# Editing a minibinder against a Streptomyces coagulation factor 5/8 type domain-containing protein

The starting design is a 70-residue minibinder that meets its target with an N-terminal loop and two helices. The target is a coagulation factor 5/8 type domain-containing protein from an unclassified Streptomyces, possibly just one domain of it.

Target sequence: MNGDDVLATGLFVEHFNKYDVEWYGERGRTIFFQNEKAYDAPNQAAIQNGDTKGYAAYRVDDSVEQHEGWGMGSYCYYNVDPTIVQEHGFKAPVKPGVKFHSLLVVSLGGNGQYQHVINNIGSPTSGTSTIPSTVTNFP

Starting binder: SLTLNPKSQKKMAALLLHYYMDMKSLEAMLKKAEDEGSEYLAQVKAEVAQGKADARKLMRKKVAEIIKNN

Here is the predicted structure of the unmutated complex.
């Protein structure tokens, strides 16, 4: 997303091997985002992002000063290689104008793992129990 | 500049969890058919796809209602 002052509502994005949403514009708002990671990724290398394992579902660029999101979730179902790990479901700069409310990640059936919800914040997913990991407010 | 009030934020959080529970159920159904080598796998895939489409349509309607009443 390159434009400023964009509002997204009820956004469903799925099956990209890299970032599903990249946001570069200022004063963006997203109200309800859902994401399904591509489950046919063949291995960890296919989604390796330099030194970072996996790609976030939703990334706000480090240049952004104002952004706000509500009710945003991502789930994985890495059916081909269930050992795939990603460091986070969401990536955003830590700034007073960049805020998220009610974030969720979950690994279905233990097929893949999120280590964190956003950046390095939030507990890792529990694959065997399929319990979601949540962050109520970011920062 | 739209922001959600605390009541709307709670409704959005509940809606997010409900969508996840629906997706968990649909993916479990598909996983079971795949693991069992079900002869009805194509029909299960179609049912899961339809279930996702129906859930998505409902979620967009609910989101619009929350925003309208915000």
């Amino acid at each position: 997303m390159n434009g400023d002052d964009v509002l997204a509502t009820g956004l469903f994005v799925e099956h990209f091997n890299k970032y599903d949403v990249e946001w570069y514009g200022e004063r963006g708002r997203t109200i309800f985002f859902q994401n399904e990671k591509a489950y046919d990724a063949p291995n960890q290398a296919a989604i390796q992002n330099g030194d970072t394992k996996g790609y976030a579902a939703y990334r706000v660029d480090d240049s952004v000063e104002q952004h706000e999101g509500w009710g945003m979730g991502s789930y994985c179902y890495y059916n081909v290689d269930p050992t795939i790990v990603q460091e986070h479901g969401f990536k955003a700069p830590v700034k007073p104008g960049v805020k998220f409310h009610s974030l969720l990640v979950v690994s279905l059936g233990g097929n893949g793992q999120y280590q964190h919800v956003i950046n390095n914040i939030g507990s890792p997913t529990s694959g065997t129990s399929t319990i979601p990991s949540t962050v109520t407010n970011f920062p | 500049s739209l922001t959600l009030n605390p009541k709307s934020q709670k409704k959005m959080a509940a809606l997010l969890l409900h969508y996840y529970m629906d997706m968990k159920s649909l993916e479990a159904m598909l996983k079971k058919a795949e693991d069992e080598g079900s002869e009805y796998l194509a029909q299960v895939k179609a049912e899961v796809a339809q279930g996702k489409a129906d859930a998505r349509k409902l979620m967009r309607k609910k989101v619009a209602e929350i925003i309208k009443n915000n």

The binder's loop lies against target I31 and W70. Helix 1 runs from there across target F32 and L104 to Y75 and Y77, while helix 2 covers target F12 and F32 and pairs with acidic E14 and E36.

All structures and binding effects here come from computer prediction, not from experiments. Each trial edits the parent sequence, meaning the best binder so far, and is compared with it.

## The N-terminal loop and helix 1

Trial 1. What does S1P+L4P do in the binder's loop?

Prediction: It destabilizes the complex, and the parent sequence stays. Position 1 gives up a faint contact with target R29. P4 still touches target I31 and W70, as leucine did, but binder L2 loses target I31 and binder M12 loses target W70. Proline's rigid backbone may keep the loop from settling.

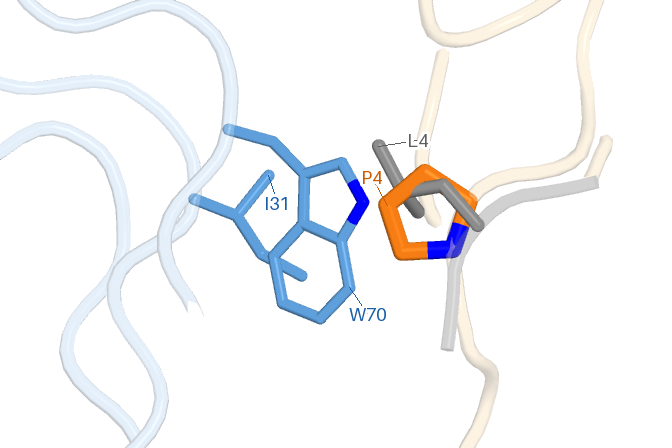
L4P beside target I31 and W70, with the old side chain gray, the new one orange and target residues blue. In every panel, a dashed line is a polar contact in that particular model; the discussion ignores those that don't recur across predictions.

Trial 2. How does L15I+Y19F affect helix 1?

Prediction: Binding is essentially unchanged, so neither edit is kept. Isoleucine replaces leucine against target F32, preserving a nonpolar contact. F19 also holds target F32, though it lacks the tyrosine's contacts with target F12 and Q34.

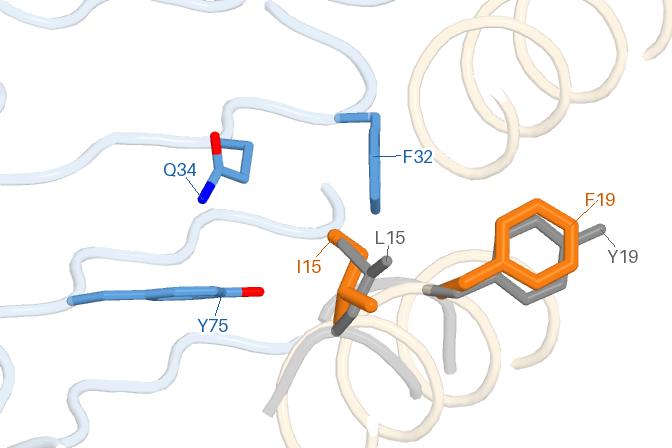
Y19F and L15I with target F32, Q34 and Y75, the old binder laid onto the new pose.

Trial 3. What follows from E27H, farther along helix 1?

Prediction: This edit stabilizes the complex and enters the parent sequence. The glutamate hydrogen-bonded to target Y75 but sat near the like charge of target E36. Histidine bonds to target Y39 instead and still rests against target Y75, Y77 and L108, while binder L30 and K31 gain contacts around target Y77. Relief of charge repulsion is a likely reason.

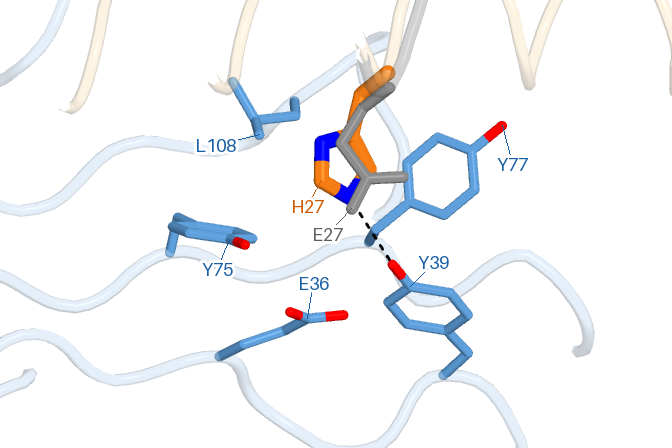
E27H among target E36, Y39, Y75, Y77 and L108.

Trial 4. Does K24N in helix 1 make a difference?

Prediction: No appreciable change results, and K24 stays. Asparagine drops the lysine's hydrogen bond to target T130, but still touches that residue and adds target L108. The bond appears dispensable.

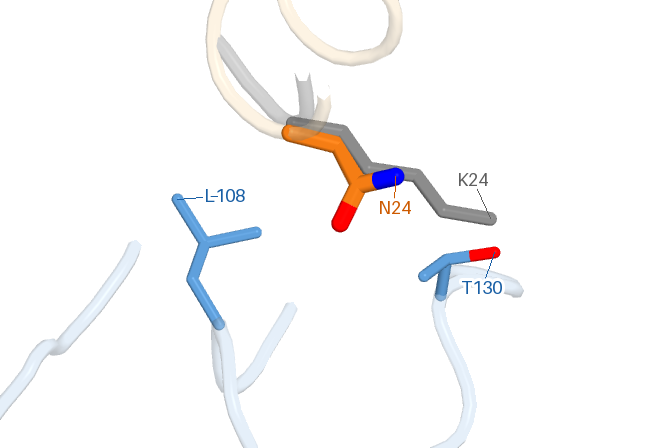
K24N next to target L108 and T130.

Trial 5. What is the effect of Y19F+M29R in helix 1?

Prediction: The pair boosts binding and is carried forward. Without the hydroxyl, F19 keeps target F12 and Q34 and adds Y75, an aromatic setting that suits phenylalanine. Position 29 makes no lasting target contact before or after. Y19F was also part of a neutral pair in trial 2, so neither edit can be credited alone.

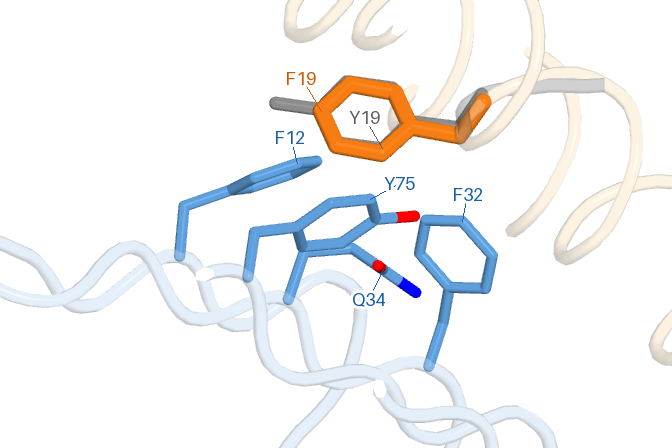
Y19F with target F12, F32, Q34 and Y75.

Trial 6. How does helix 1 respond to L15Y+E34D?

Prediction: The result is a large loss, and both edits are dropped. Tyrosine fails to keep the leucine's contact with target F32. Binder E34 was hydrogen-bonded to target Y77 and N79, whereas aspartate only grazes N79, probably because it is too short. Either change could be responsible.

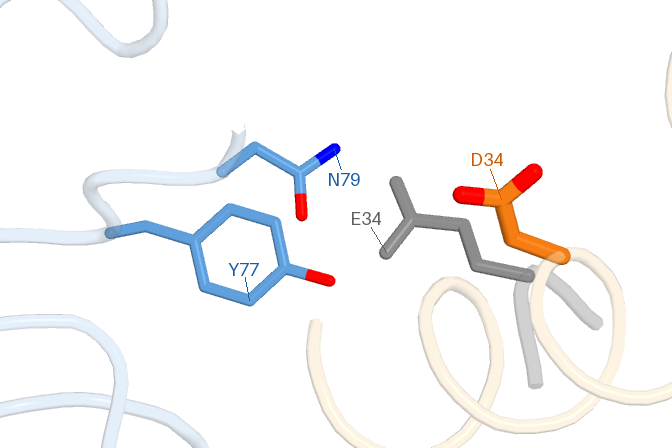
E34D near target Y77 and N79.

## Helix 2, the loop and the middle of helix 1

Trial 7. What happens with L2R+K52I, in the loop and helix 2?

Prediction: Binding holds about level, and the parent sequence stands. R2 loses the leucine's nonpolar contacts with target L7 and I31 but keeps the backbone hydrogen bond to target R29. I52 cannot form the lysine's salt bridge to target E36 or its hydrogen bond to target Y39. Binder R56 takes up a bridge to target E36, which may compensate.

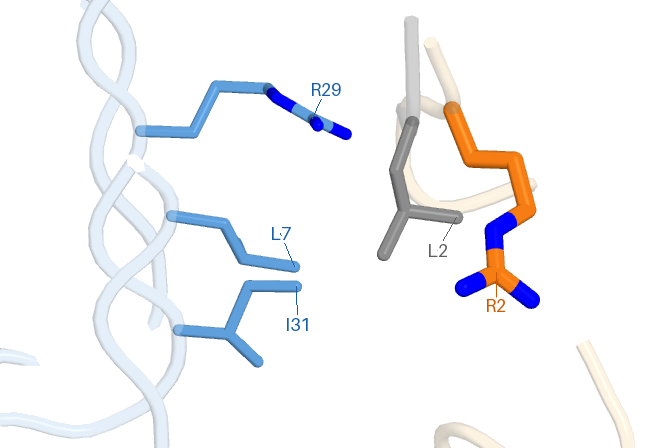
L2R alongside target L7, R29 and I31.

Trial 8. What does L16N+R60Y, with an edit in each helix, do?

Prediction: It stabilizes the complex, and both edits join the parent sequence. Like leucine, N16 fits against target G71, M72 and L104, but its amide also hydrogen-bonds to target Q34 and the backbone of target M72 and S102. Position 60 shifts from target F12 to G10. Satisfying polar groups within the interface plausibly helps, though no trial separates the edits.

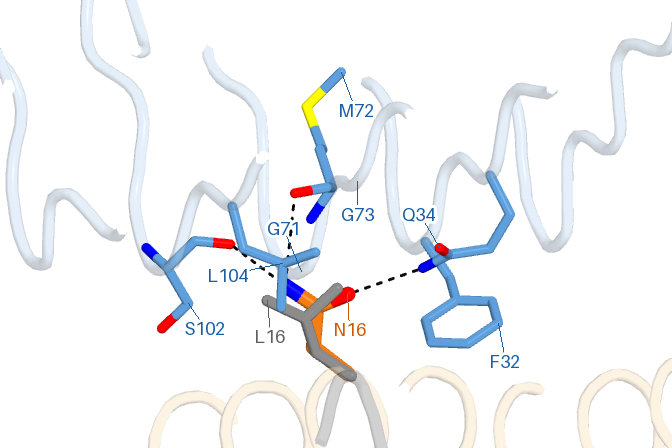
L16N amid target F32, Q34, G71, M72, G73, S102 and L104.

Trial 9. How does M12K+N16T fare in helix 1?

Prediction: Binding is sharply diminished, with no reliable placement of the binder, and the pair is discarded. Binder M12 lay against target I31, F32 and W70, a greasy patch probably ill suited to lysine's charge. Threonine may be too short for the hydrogen bonds of binder N16. Both explanations rest on the earlier structure alone.

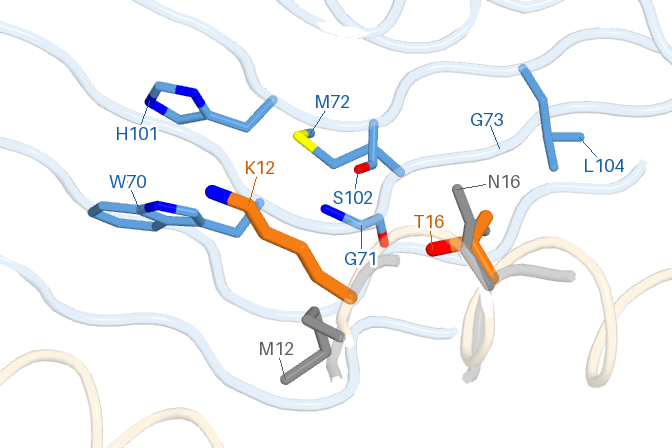
N16T and M12K with target W70, G71, M72, G73, H101, S102 and L104.

Trial 10. What comes of M59F in helix 2?

Prediction: The complex is about as stable as before, so M59 remains. Methionine touches target F12 and F32, whereas phenylalanine touches only F32. The ring seems to be tolerated without offering an advantage.

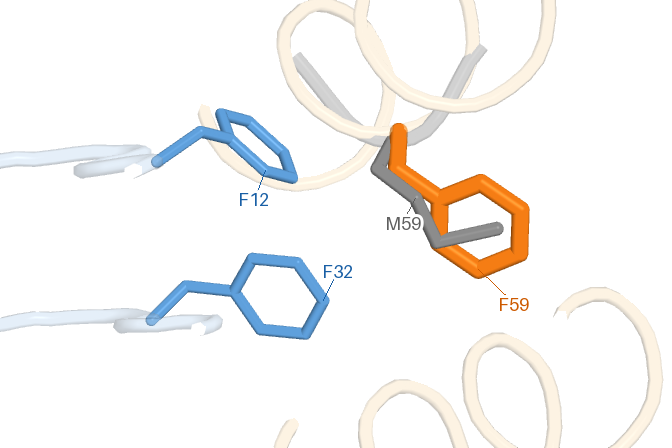
M59F beside target F12 and F32.

## Around the target's tyrosines and central strands

Trial 11. What does H27E+E34Y do toward the end of helix 1?

Prediction: It strongly destabilizes the complex, leaving the binder's position uncertain, and is not kept. Binder H27 bonded to target Y39, and binder E34 to target Y77 and N79. Restoring glutamate at 27 probably revives the repulsion with target E36, while a bulky tyrosine at 34 may be unable to reproduce the glutamate's bonds.

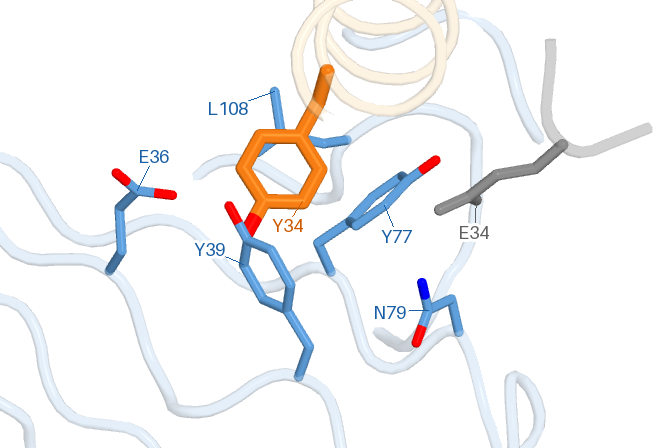
E34Y with target E36, Y39, Y77, N79 and L108, the variant laid onto the earlier design's pose.

Trial 12. How does N16A+E34L in helix 1 compare?

Prediction: A large loss follows, so the parent sequence is retained. Alanine touches only target G71, with none of the asparagine's hydrogen bonds. Leucine merely brushes target Y77 and N79, where glutamate bonded, and binder L30 and K31 lose their packing against target Y77. Removing polar anchors from both sites is the likely cause.

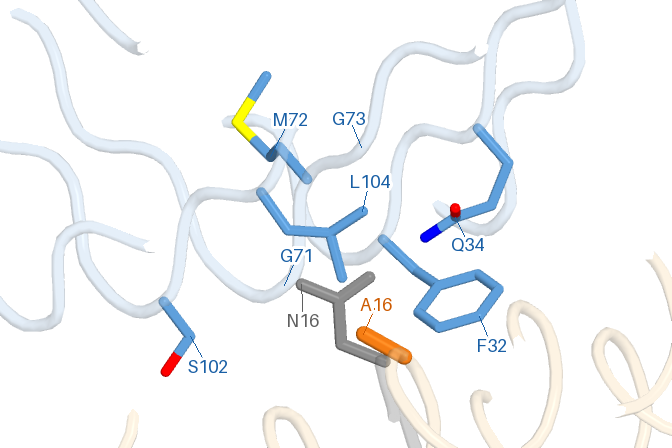
N16A with target F32, Q34, G71, M72, G73, S102 and L104.

Trial 13. What is the effect of L2F+R56E, in the loop and helix 2?

Prediction: The pair greatly diminishes binding and is set aside. Binder F2 keeps target I31 and the backbone bond to target R29, but loses target L7. E56 touches target F12, as arginine did, yet brings a negative charge close to target E14. That repulsion may contribute, as may disturbance near the loop, where binder T3 and Q9 lose interactions with target W70.

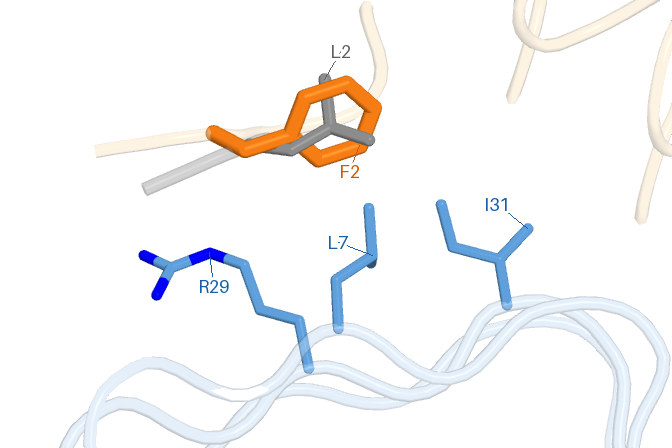
L2F near target L7, R29 and I31.

## The flanks of the interface

Trial 14. What happens to helix 1 with L15E+L30M?

Prediction: The complex is heavily destabilized, and neither edit is adopted. E15 loses the leucine's contact with target F32, and binder N16 loses its bond to target Q34. M30 keeps target Y77 and adds Y39. The charge at 15 is therefore the likelier cause, though it is not tested alone.

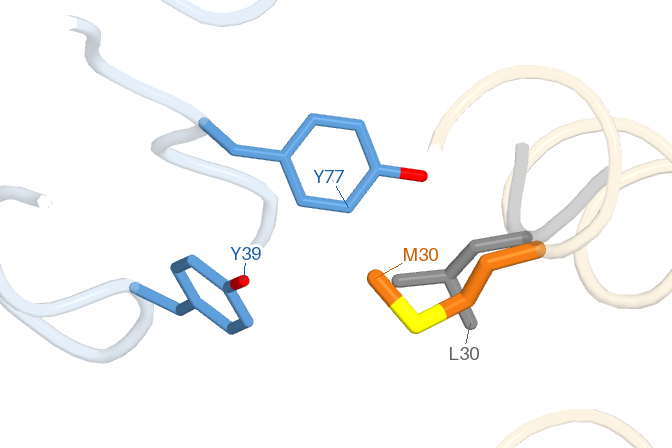
L30M next to target Y39 and Y77.

Trial 15. What does L4E+L30I, in the loop and helix 1, bring?

Prediction: This is a loss, and the parent sequence stays. I30 preserves the contact with target Y77. E4 leaves target I31 and W70, where leucine sat, and binder L2 loses target L7 and its bond to target R29. A charge probably suits this nonpolar patch poorly.

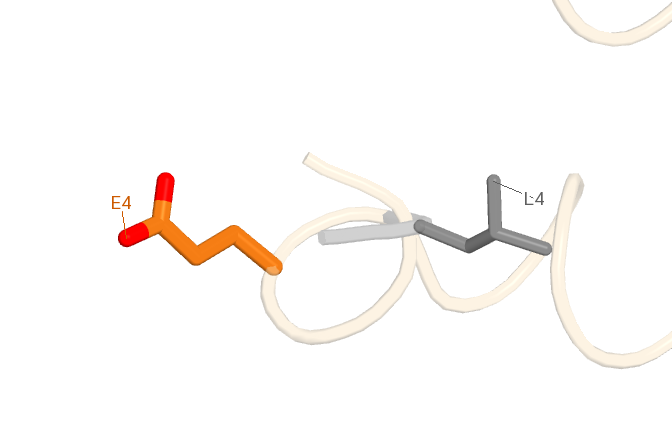
L4E, with the old binder laid onto the new pose and no target residue close enough to draw.

Trial 16. How does A13E+I67V, with an edit in each helix, turn out?

Prediction: Binding barely shifts, and the edits are left out. E13 makes fuller contact with target S102 than alanine did, while the smaller V67 keeps target I31 but loses T9. The effects may be minor or may cancel.

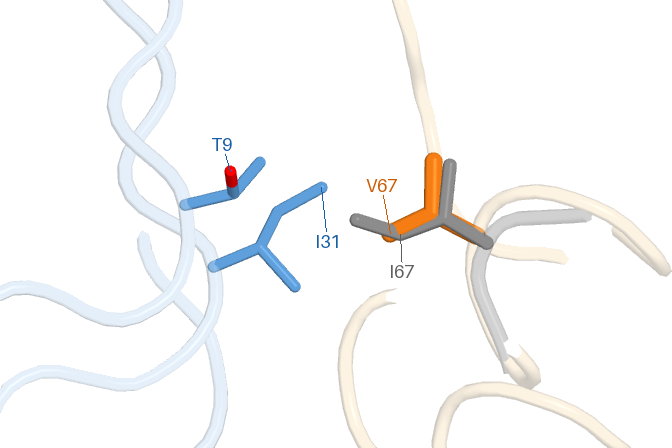
I67V with target T9 and I31.

## What this target wants

The best design comes from trial 8. It carries L16N+Y19F+E27H+M29R+R60Y and shows a large predicted gain over the start, with a confidently modelled interface.

Final binder: SLTLNPKSQKKMAALNLHFYMDMKSLHARLKKAEDEGSEYLAQVKAEVAQGKADARKLMYKKVAEIIKNN

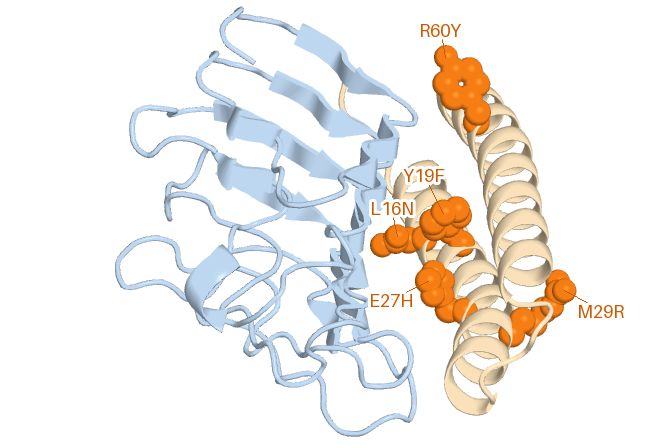
The whole final complex, with the target pale blue, the binder pale orange and side chains that differ from the start as orange spheres.

The predictions favor nonpolar side chains over target I31, F32 and W70, supplied by binder L4, M12 and L15, with isoleucine apparently tolerated at 15. Phenylalanine at binder position 19 fits among target F12, F32 and Y75.

They also favor well-placed hydrogen bonds along helix 1: binder N16 to target Q34 and nearby backbone, binder H27 to target Y39, and binder E34 to target Y77 and N79. Every variant replacing binder N16 or E34 gives a large predicted loss, though always alongside another edit. Binder positions 24, 52, 59 and 67 appear more forgiving.

The modelled results argue against acidic side chains at binder positions 27 and 56, near target E36 and E14. They also discourage charges at binder positions 4, 12 and 15, tyrosine at 15, and the proline pair in the loop. Only the lesson at position 27 rests on an isolated edit, so the other warnings are less certain.